# Shaping an antibody against a plant proteinase inhibitor

Our target is a proteinase inhibitor from a flowering plant.

Target sequence: MALINCAGKASWPELLGVQGEVAEATVERENTGVGAVIVLEGSIVDAQFRCDRVRIWVDESGIVTRVPQIG

The binder is an antibody Fv, with heavy and light variable domains.

Starting design: VH: EVQLVESGGGLVKPGGSLKLSCAASGFTFSDYNMSWVRQTPEKRLEWVAMIRRDGSRQYYPDSVKGRFTISRDNAKNTLYLQMSSLRSEDTAMYYCARLSKDAVLDYWGQGTLVTVSA VL: DIQMTQSPASQSASLGESVTITCLASQTINDYLAWYQQKPGKSPQLLIYAADNLADGVPSRFSGSGSGTKFSFKISSLQAEDFVSYYCQQYKRFPFTFGGGTKLEIK

Predicted starting complex, target first:
Amino acid sequence: MALINCAGKASWPELLGVQGEVAEATVERENTGVGAVIVLEGSIVDAQFRCDRVRIWVDESGIVTRVPQIG
Amino acid sequence: EVQLVESGGGLVKPGGSLKLSCAASGFTFSDYNMSWVRQTPEKRLEWVAMIRRDGSRQYYPDSVKGRFTISRDNAKNTLYLQMSSLRSEDTAMYYCARLSKDAVLDYWGQGTLVTVSA
Amino acid sequence: DIQMTQSPASQSASLGESVTITCLASQTINDYLAWYQQKPGKSPQLLIYAADNLADGVPSRFSGSGSGTKFSFKISSLQAEDFVSYYCQQYKRFPFTFGGGTKLEIK
């Protein structure tokens, strides 16, 4: 099985508990090869892995609830 | 040059309503999240509302939640704040402000004064 | 909510001196801290973001430092136009919150 090697920073544990808009800005600044997508907890998303995307999961108050990472 | 011009402030009685507008120019308005921030007579700055660039989400502090509504019309390059159930503690200078790509308030308008008094 | 405690509330200084203003956050805000200048009768203007980054066009005599819960703002070689008010603001999470402000007065 091939390991998927994505370029650049792949995970942002430091953004847990940060507002989603700051997290979006930080992710895109620190890895220019990804687009951040804010997703409300409970949303149904596809299972596709992508090297050019970071899902930023937020609660109803807009606070990041999962560690943002490439996928 | 970035310009933000607020209007619609005035004197209103407690329990009343008022709608503020902010006309934006000098930048692509639809690319930026926008905010309202107020400054009380005691010179304290208080964040009032934020809206995402596409209008999809709005955020409020508990002090105004349920009484204030932020909205935007990207076709008209205009930000709004609908205020209702106004109280004396809502008396302040209301500023329109843009959030930069780094999520910081990088440009502020000149403000519009709202006075809530019997 | 994250409280921002700014000190001092006022400060006197002479032209050419240096001053330091402090903000304390009630919990870590990493480096998501901004500093604003407000001249009388005008709106606030961004000076520093991310604790230590100067905004475009801001003179190099302004600087910021700190991370976590303690942040400092320094003005070196004070000029006449610097004797105005300054505010810190955290933007790590909603609600955004500001320090109480520091009014800088000329001796």

The site centres on target G17, V18 and Q19 in a strand and E21 and V22 in a helix, with R29 and the E60–S61 loop nearby. Binder residues are always marked heavy or light, and unmarked ones belong to the target. Numbering runs sequentially along each chain, without an antibody scheme.

Every structure and outcome here is a model's prediction, not an experimental result. Each step modifies the current lead, the best design so far.

## 1. Heavy 52 and 57

If heavy R52->N and R57->I are made, would predicted binding suffer? Yes, severely.

In CDR-H2, heavy R52 forms salt bridges with E21 and E24, while heavy R57 only grazes the target. The variant has no reliable pose. Removing two positive charges near acidic residues is a plausible cause.

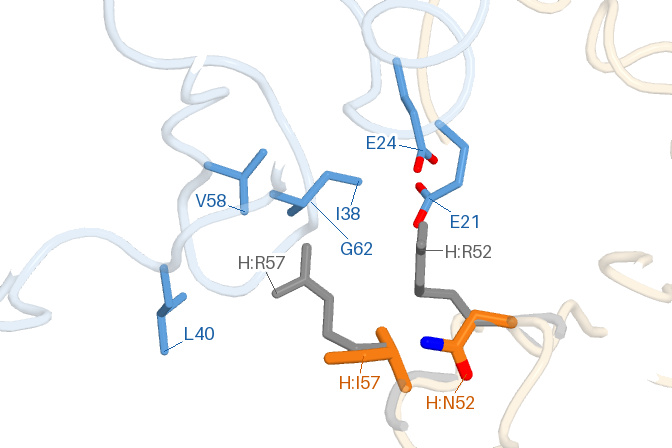
Heavy R52->N and R57->I overlaid on the earlier pose near E21, E24 and I38, with old side chains gray, new ones orange and target residues blue. Throughout, dashed lines are the polar contacts of just the one model drawn; the text goes by what most predictions agree on, which may be fewer bonds.

## 2. Heavy 59 and light 96

If we make heavy Y59->W and light F96->L, do we lose predicted affinity? Yes, it falls sharply.

Heavy Y59 hydrogen-bonds to E21, and light F96, in CDR-L3, rests against Q19. Tryptophan lacks the hydroxyl and leucine the ring, but without a dependable pose we cannot apportion blame.

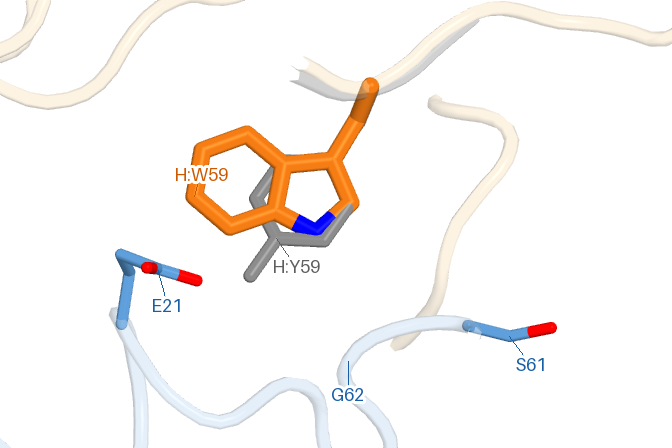
Heavy Y59->W overlaid on the earlier pose near E21, S61 and G62.

## 3. Heavy 33 and 50, light 93

Can a variant with heavy N33->L, heavy M50->E and light R93->I out-bind the current lead? No, it is predicted to fall far short.

The model cannot place it confidently. Heavy N33 brushes E21 and heavy M50 lies against it, so a glutamate here may be repelled. Isoleucine also cannot reproduce the side-chain hydrogen bond from light R93 to the G17 backbone.

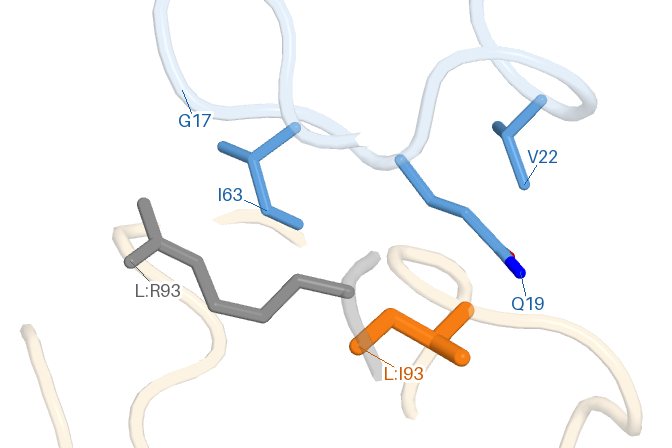
Light R93->I with G17, Q19, V22 and I63.

## 4. Heavy 33 and 59, light 30 and 32

With heavy N33->F and Y59->W plus light N30->D and Y32->R, would modelled binding suffer? Yes, badly.

No trustworthy pose emerges. Light Y32, in CDR-L1, covers V18 and V22 and hydrogen-bonds to T26, and arginine seems a poor partner for those valines. Light D30 would also bring negative charge near E14.

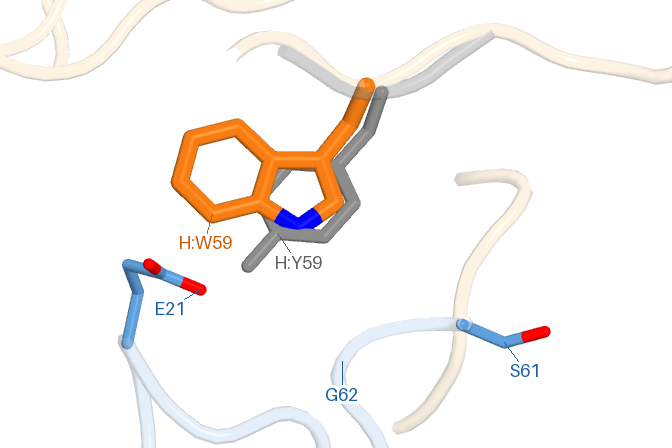
Heavy Y59->W overlaid on the earlier pose beside E21, S61 and G62.

## 5. Heavy 53, light 30, 32 and 96

Do we lose predicted affinity with heavy R53->H and light N30->S, Y32->E and F96->N? Yes, a great deal.

Again the pose is uncertain. The changes remove the arginine paired with E24 and the rings against the valines and Q19. Charge of either sign may suit light 32 poorly, though neither was tried alone.

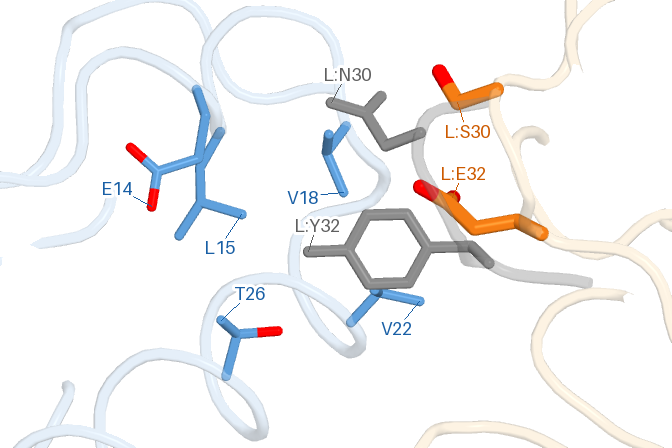
Light Y32->E and N30->S with E14, V18, V22 and T26.

## 6. Light 92 and 94

Can the light K92->Q, F94->Y variant out-bind the current lead? Yes, by a wide predicted margin, and it becomes the lead.

Light Y94 still lies against Q19 and adds hydrogen bonds to Q19 and E21, while heavy Y59 lets go of E21. Light Q92 loses contact with V18 but keeps the backbone-to-backbone bond with Q19. The new polar contacts may explain the gain, although the two changes are not separated.

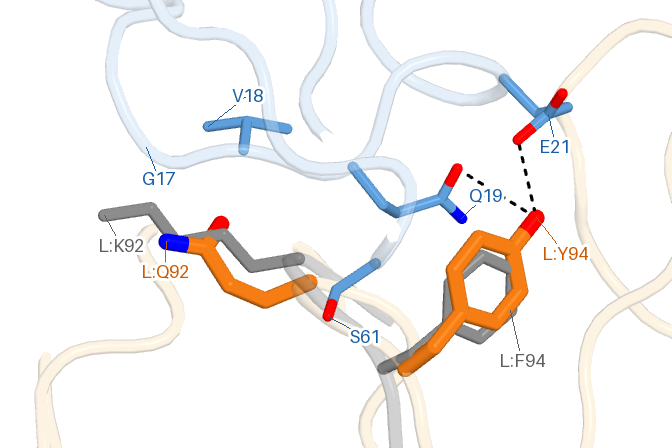
Light F94->Y and K92->Q with V18, Q19 and E21.

## 7. Heavy 52 and light 94

If heavy R52->K and light Y94->F are made, would predicted binding suffer? Yes, greatly.

Both changes are conservative, yet no reliable pose remains. Heavy R52 and light Y94 both engage E21, so disturbing them together may be more than this particular design tolerates.

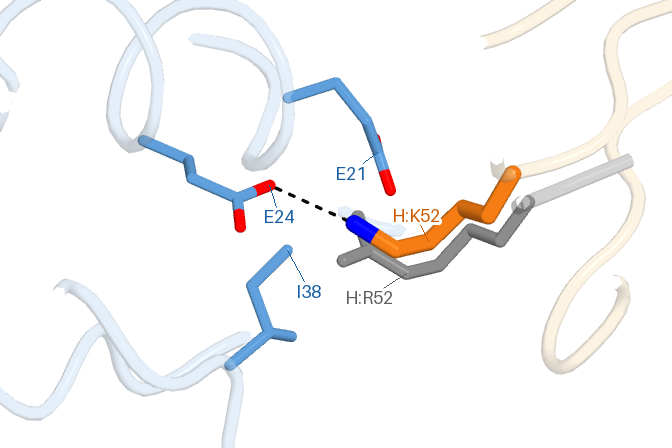
Heavy R52->K with E21, E24 and I38.

## 8. Heavy 57, 59 and 102

If we make heavy R57->T, Y59->P and D102->N, do we lose predicted affinity? Yes, it falls.

Heavy 57 loses its bond to the D59 backbone, heavy 59 leaves S61 and G62, and neutral heavy N102, in CDR-H3, cannot keep the salt bridge with R29. The pose shifts. Heavy N33 and R53 find new partners, apparently too little to offset the lost CDR-L3 bonds to G17 and Q19.

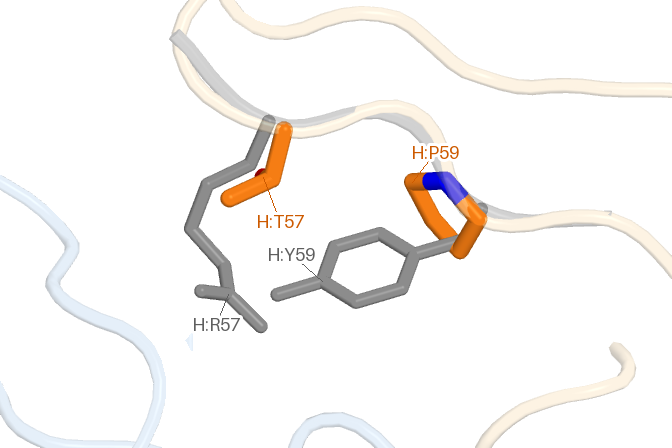
Heavy R57->T and Y59->P, with the old binder overlaid on the new pose and no target residue close enough to draw.

## 9. Heavy 52 and 53, light 30 and 93

Can heavy R52->Q and R53->W with light N30->L and R93->L out-bind the current lead? No, the prediction is far weaker.

The model finds no convincing pose. Three arginines disappear, two that paired with E21 or E24 and one that bonded to G17. Neutral replacements probably match this acidic surface less well.

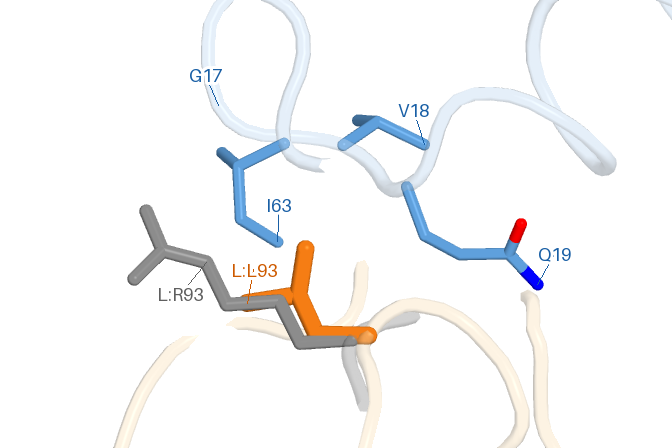
Light R93->L overlaid on the earlier pose near G17, Q19 and I63.

## 10. Heavy 52, 59 and 103, light 30

Given heavy R52->Y, Y59->S and A103->P plus light N30->L, would computed binding suffer? Yes, heavily.

This variant also lacks a dependable pose. Tyrosine cannot form a salt bridge with E21, serine offers S61 and G62 less surface, and proline may distort CDR-H3 where heavy A103 meets V22.

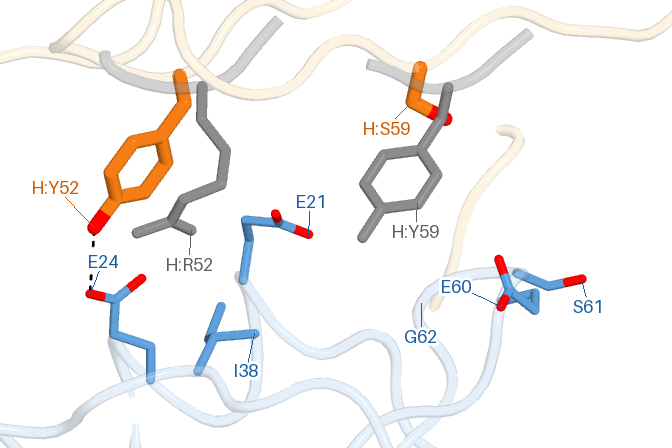
Heavy R52->Y and Y59->S with E21, E24, S61 and G62.

## 11. Heavy 103, light 32, 92 and 93

If we make heavy A103->M and light Y32->F, Q92->K and R93->K, do we lose predicted affinity? No, we gain it, and all four carry forward.

The longer heavy M103 reaches E21 as well as V22. Light F32 still covers both valines, light K92 regains V18, and light K93 keeps I63 but drops the G17 bond. Elsewhere, heavy Y59 returns to E21, heavy R57 bonds to the E60 backbone, and heavy R52 releases E24. Fuller nonpolar packing is a reasonable explanation, but no single change can claim it.

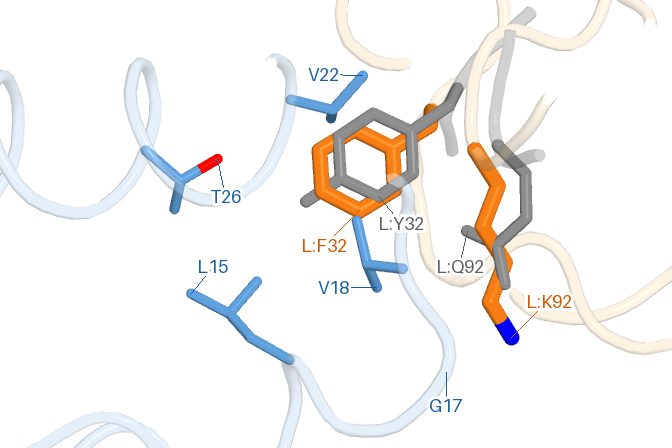
Light Y32->F and Q92->K with L15, V18, V22 and T26.

## 12. Heavy 57, light 32, 91 and 94

Can heavy R57->H with light F32->L, Y91->H and Y94->Q out-bind the current lead? No, it trails far behind in the prediction.

Heavy H57 loses the E60 bond, and light L32 only skims the valines. Light Q94 trades E21 for the S61 backbone, while light 91 stays marginal. The shorter side chains at heavy 57 and light 32 probably reach their partners less well.

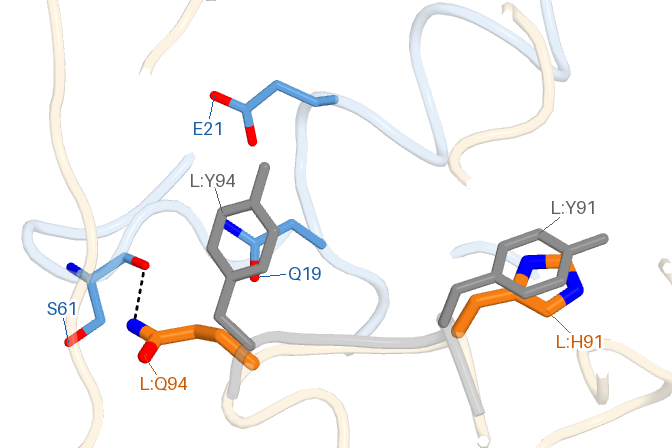
Light Y94->Q and Y91->H with Q19, E21 and S61.

## 13. Heavy 102, light 32 and 91

If heavy D102->S and light F32->Y and Y91->L are made, would predicted binding suffer? Yes, considerably.

Heavy S102 gives up the R29 salt bridge, light L91 hardly meets V22, and light Y94 loses its E21 bond. Light Y32 regains T26 and heavy R52 regains E24, without rescuing the design. As in step 8, the missing aspartate is a likely contributor.

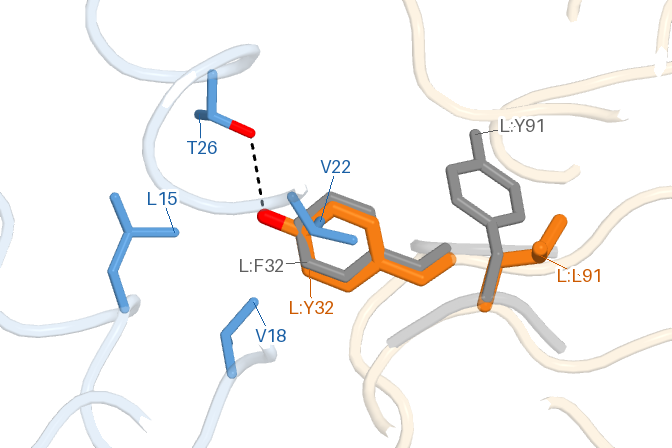
Light F32->Y and Y91->L with V18, V22 and T26.

## 14. Heavy 53, 57, 58 and 103

Do heavy R53->K, R57->T, Q58->K and M103->T cost predicted affinity? Yes, it drops steeply.

Heavy 53 and 58 have no lasting target contact before or after, and heavy T103 still meets E21 and V22. The likelier causes are lost bonds: heavy 57 to E60, heavy Y59 to E21 and light N30 to the E14 backbone.

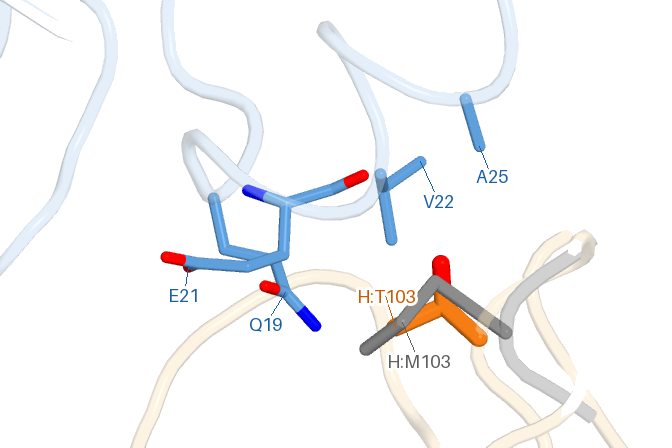
Heavy M103->T with Q19, E21, V22 and A25.

## 15. Heavy 52 and 53, light 94

Can heavy R52->K and R53->K with light Y94->F out-bind the current lead? Yes, the model says it can, and it takes over.

Heavy K52 keeps the E21 salt bridge, and heavy K53 stays clear of the target. Light F94 loses its E21 bond but holds Q19, which light K93 now also touches. These contacts do not really explain the gain.

Two of these changes fared badly in step 7, so context matters. Here heavy Y59 bonds to E21, perhaps making the light 94 hydroxyl dispensable.

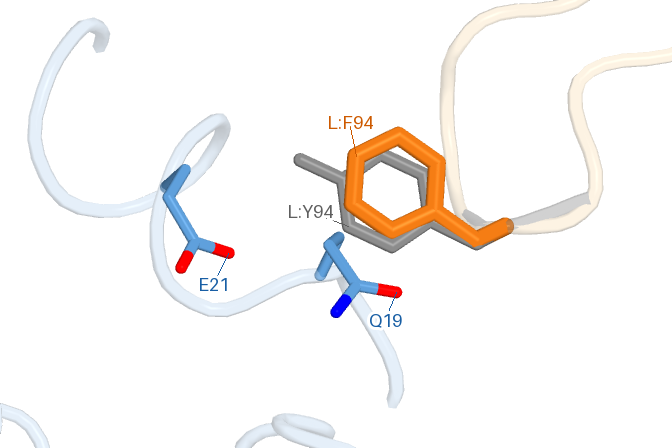
Light Y94->F with Q19 and E21.

## 16. Heavy 57 and 101

With heavy R57->Q and K101->T, would modelled binding suffer? Yes, greatly.

Heavy 101 only grazes A25 either way, whereas heavy Q57 loses the E60 backbone bond. That points to arginine's reach, though the removal of two positive charges may also count.

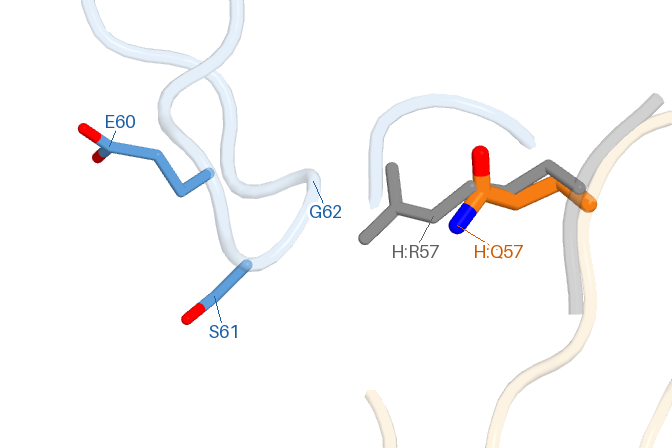
Heavy R57->Q with E60, S61 and G62.

## 17. Light 32 and 94

If we make light F32->P and F94->G, do we lose predicted affinity? Yes, it falls a long way.

Light F32 covers L15, V18 and V22, while proline just brushes V22. Light G94 keeps the backbone bond to Q19 but has no side chain to lay against it, and light N30 loses its E14 bond. Backbone bonding apparently cannot make up for the two rings.

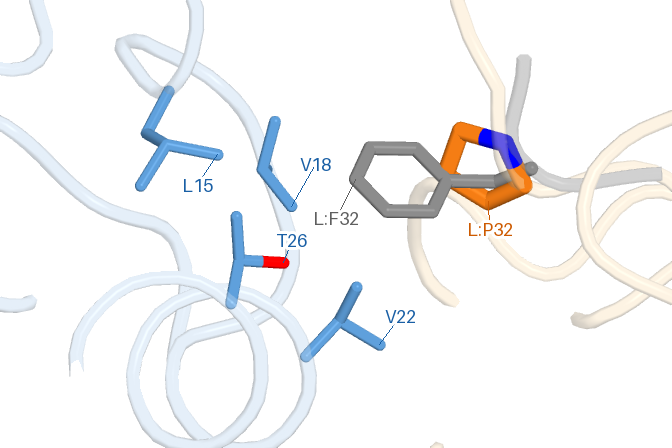
Light F32->P with L15, V18, V22 and T26.

## What this target asks of a binder

The best design comes from step 15, with a confidently modelled interface and far better predicted binding than the start.

Final design: VH: EVQLVESGGGLVKPGGSLKLSCAASGFTFSDYNMSWVRQTPEKRLEWVAMIKKDGSRQYYPDSVKGRFTISRDNAKNTLYLQMSSLRSEDTAMYYCARLSKDMVLDYWGQGTLVTVSA VL: DIQMTQSPASQSASLGESVTITCLASQTINDFLAWYQQKPGKSPQLLIYAADNLADGVPSRFSGSGSGTKFSFKISSLQAEDFVSYYCQQYKKFPFTFGGGTKLEIK

It differs from the start by heavy R52->K, R53->K and A103->M and light Y32->F and R93->K.

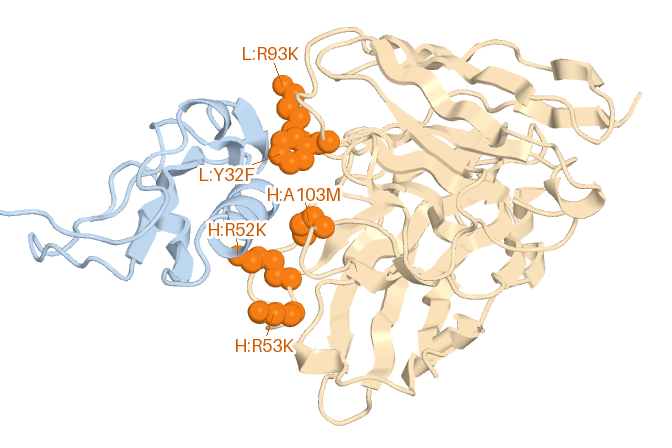
The whole final complex, with the target pale blue, the binder pale orange and side chains that differ from the start as orange spheres.

The predictions favor a nonpolar core: an aromatic ring at light 32 over L15, V18 and V22, and methionine at heavy 103 against E21 and V22. CDR-L3 holds Q19 through backbone bonds from light 92 and 94, backed by an aromatic ring at light 94. Lysines at light 92 and 93 lie against V18 and I63, respectively.

Around that core, they favor a positive residue at heavy 52 and tyrosine at heavy 59 for E21, aspartate at heavy 102 for R29, arginine at heavy 57 for the E60 backbone, and asparagine at light 30 for the E14 backbone.

They disfavor neutralizing heavy 52 or 102, shortening heavy 57, giving up the rings at light 32 or 94, and adding acid near E21. These lessons come from grouped changes, so each is an inference, and even a conservative swap can depend on the rest of the design.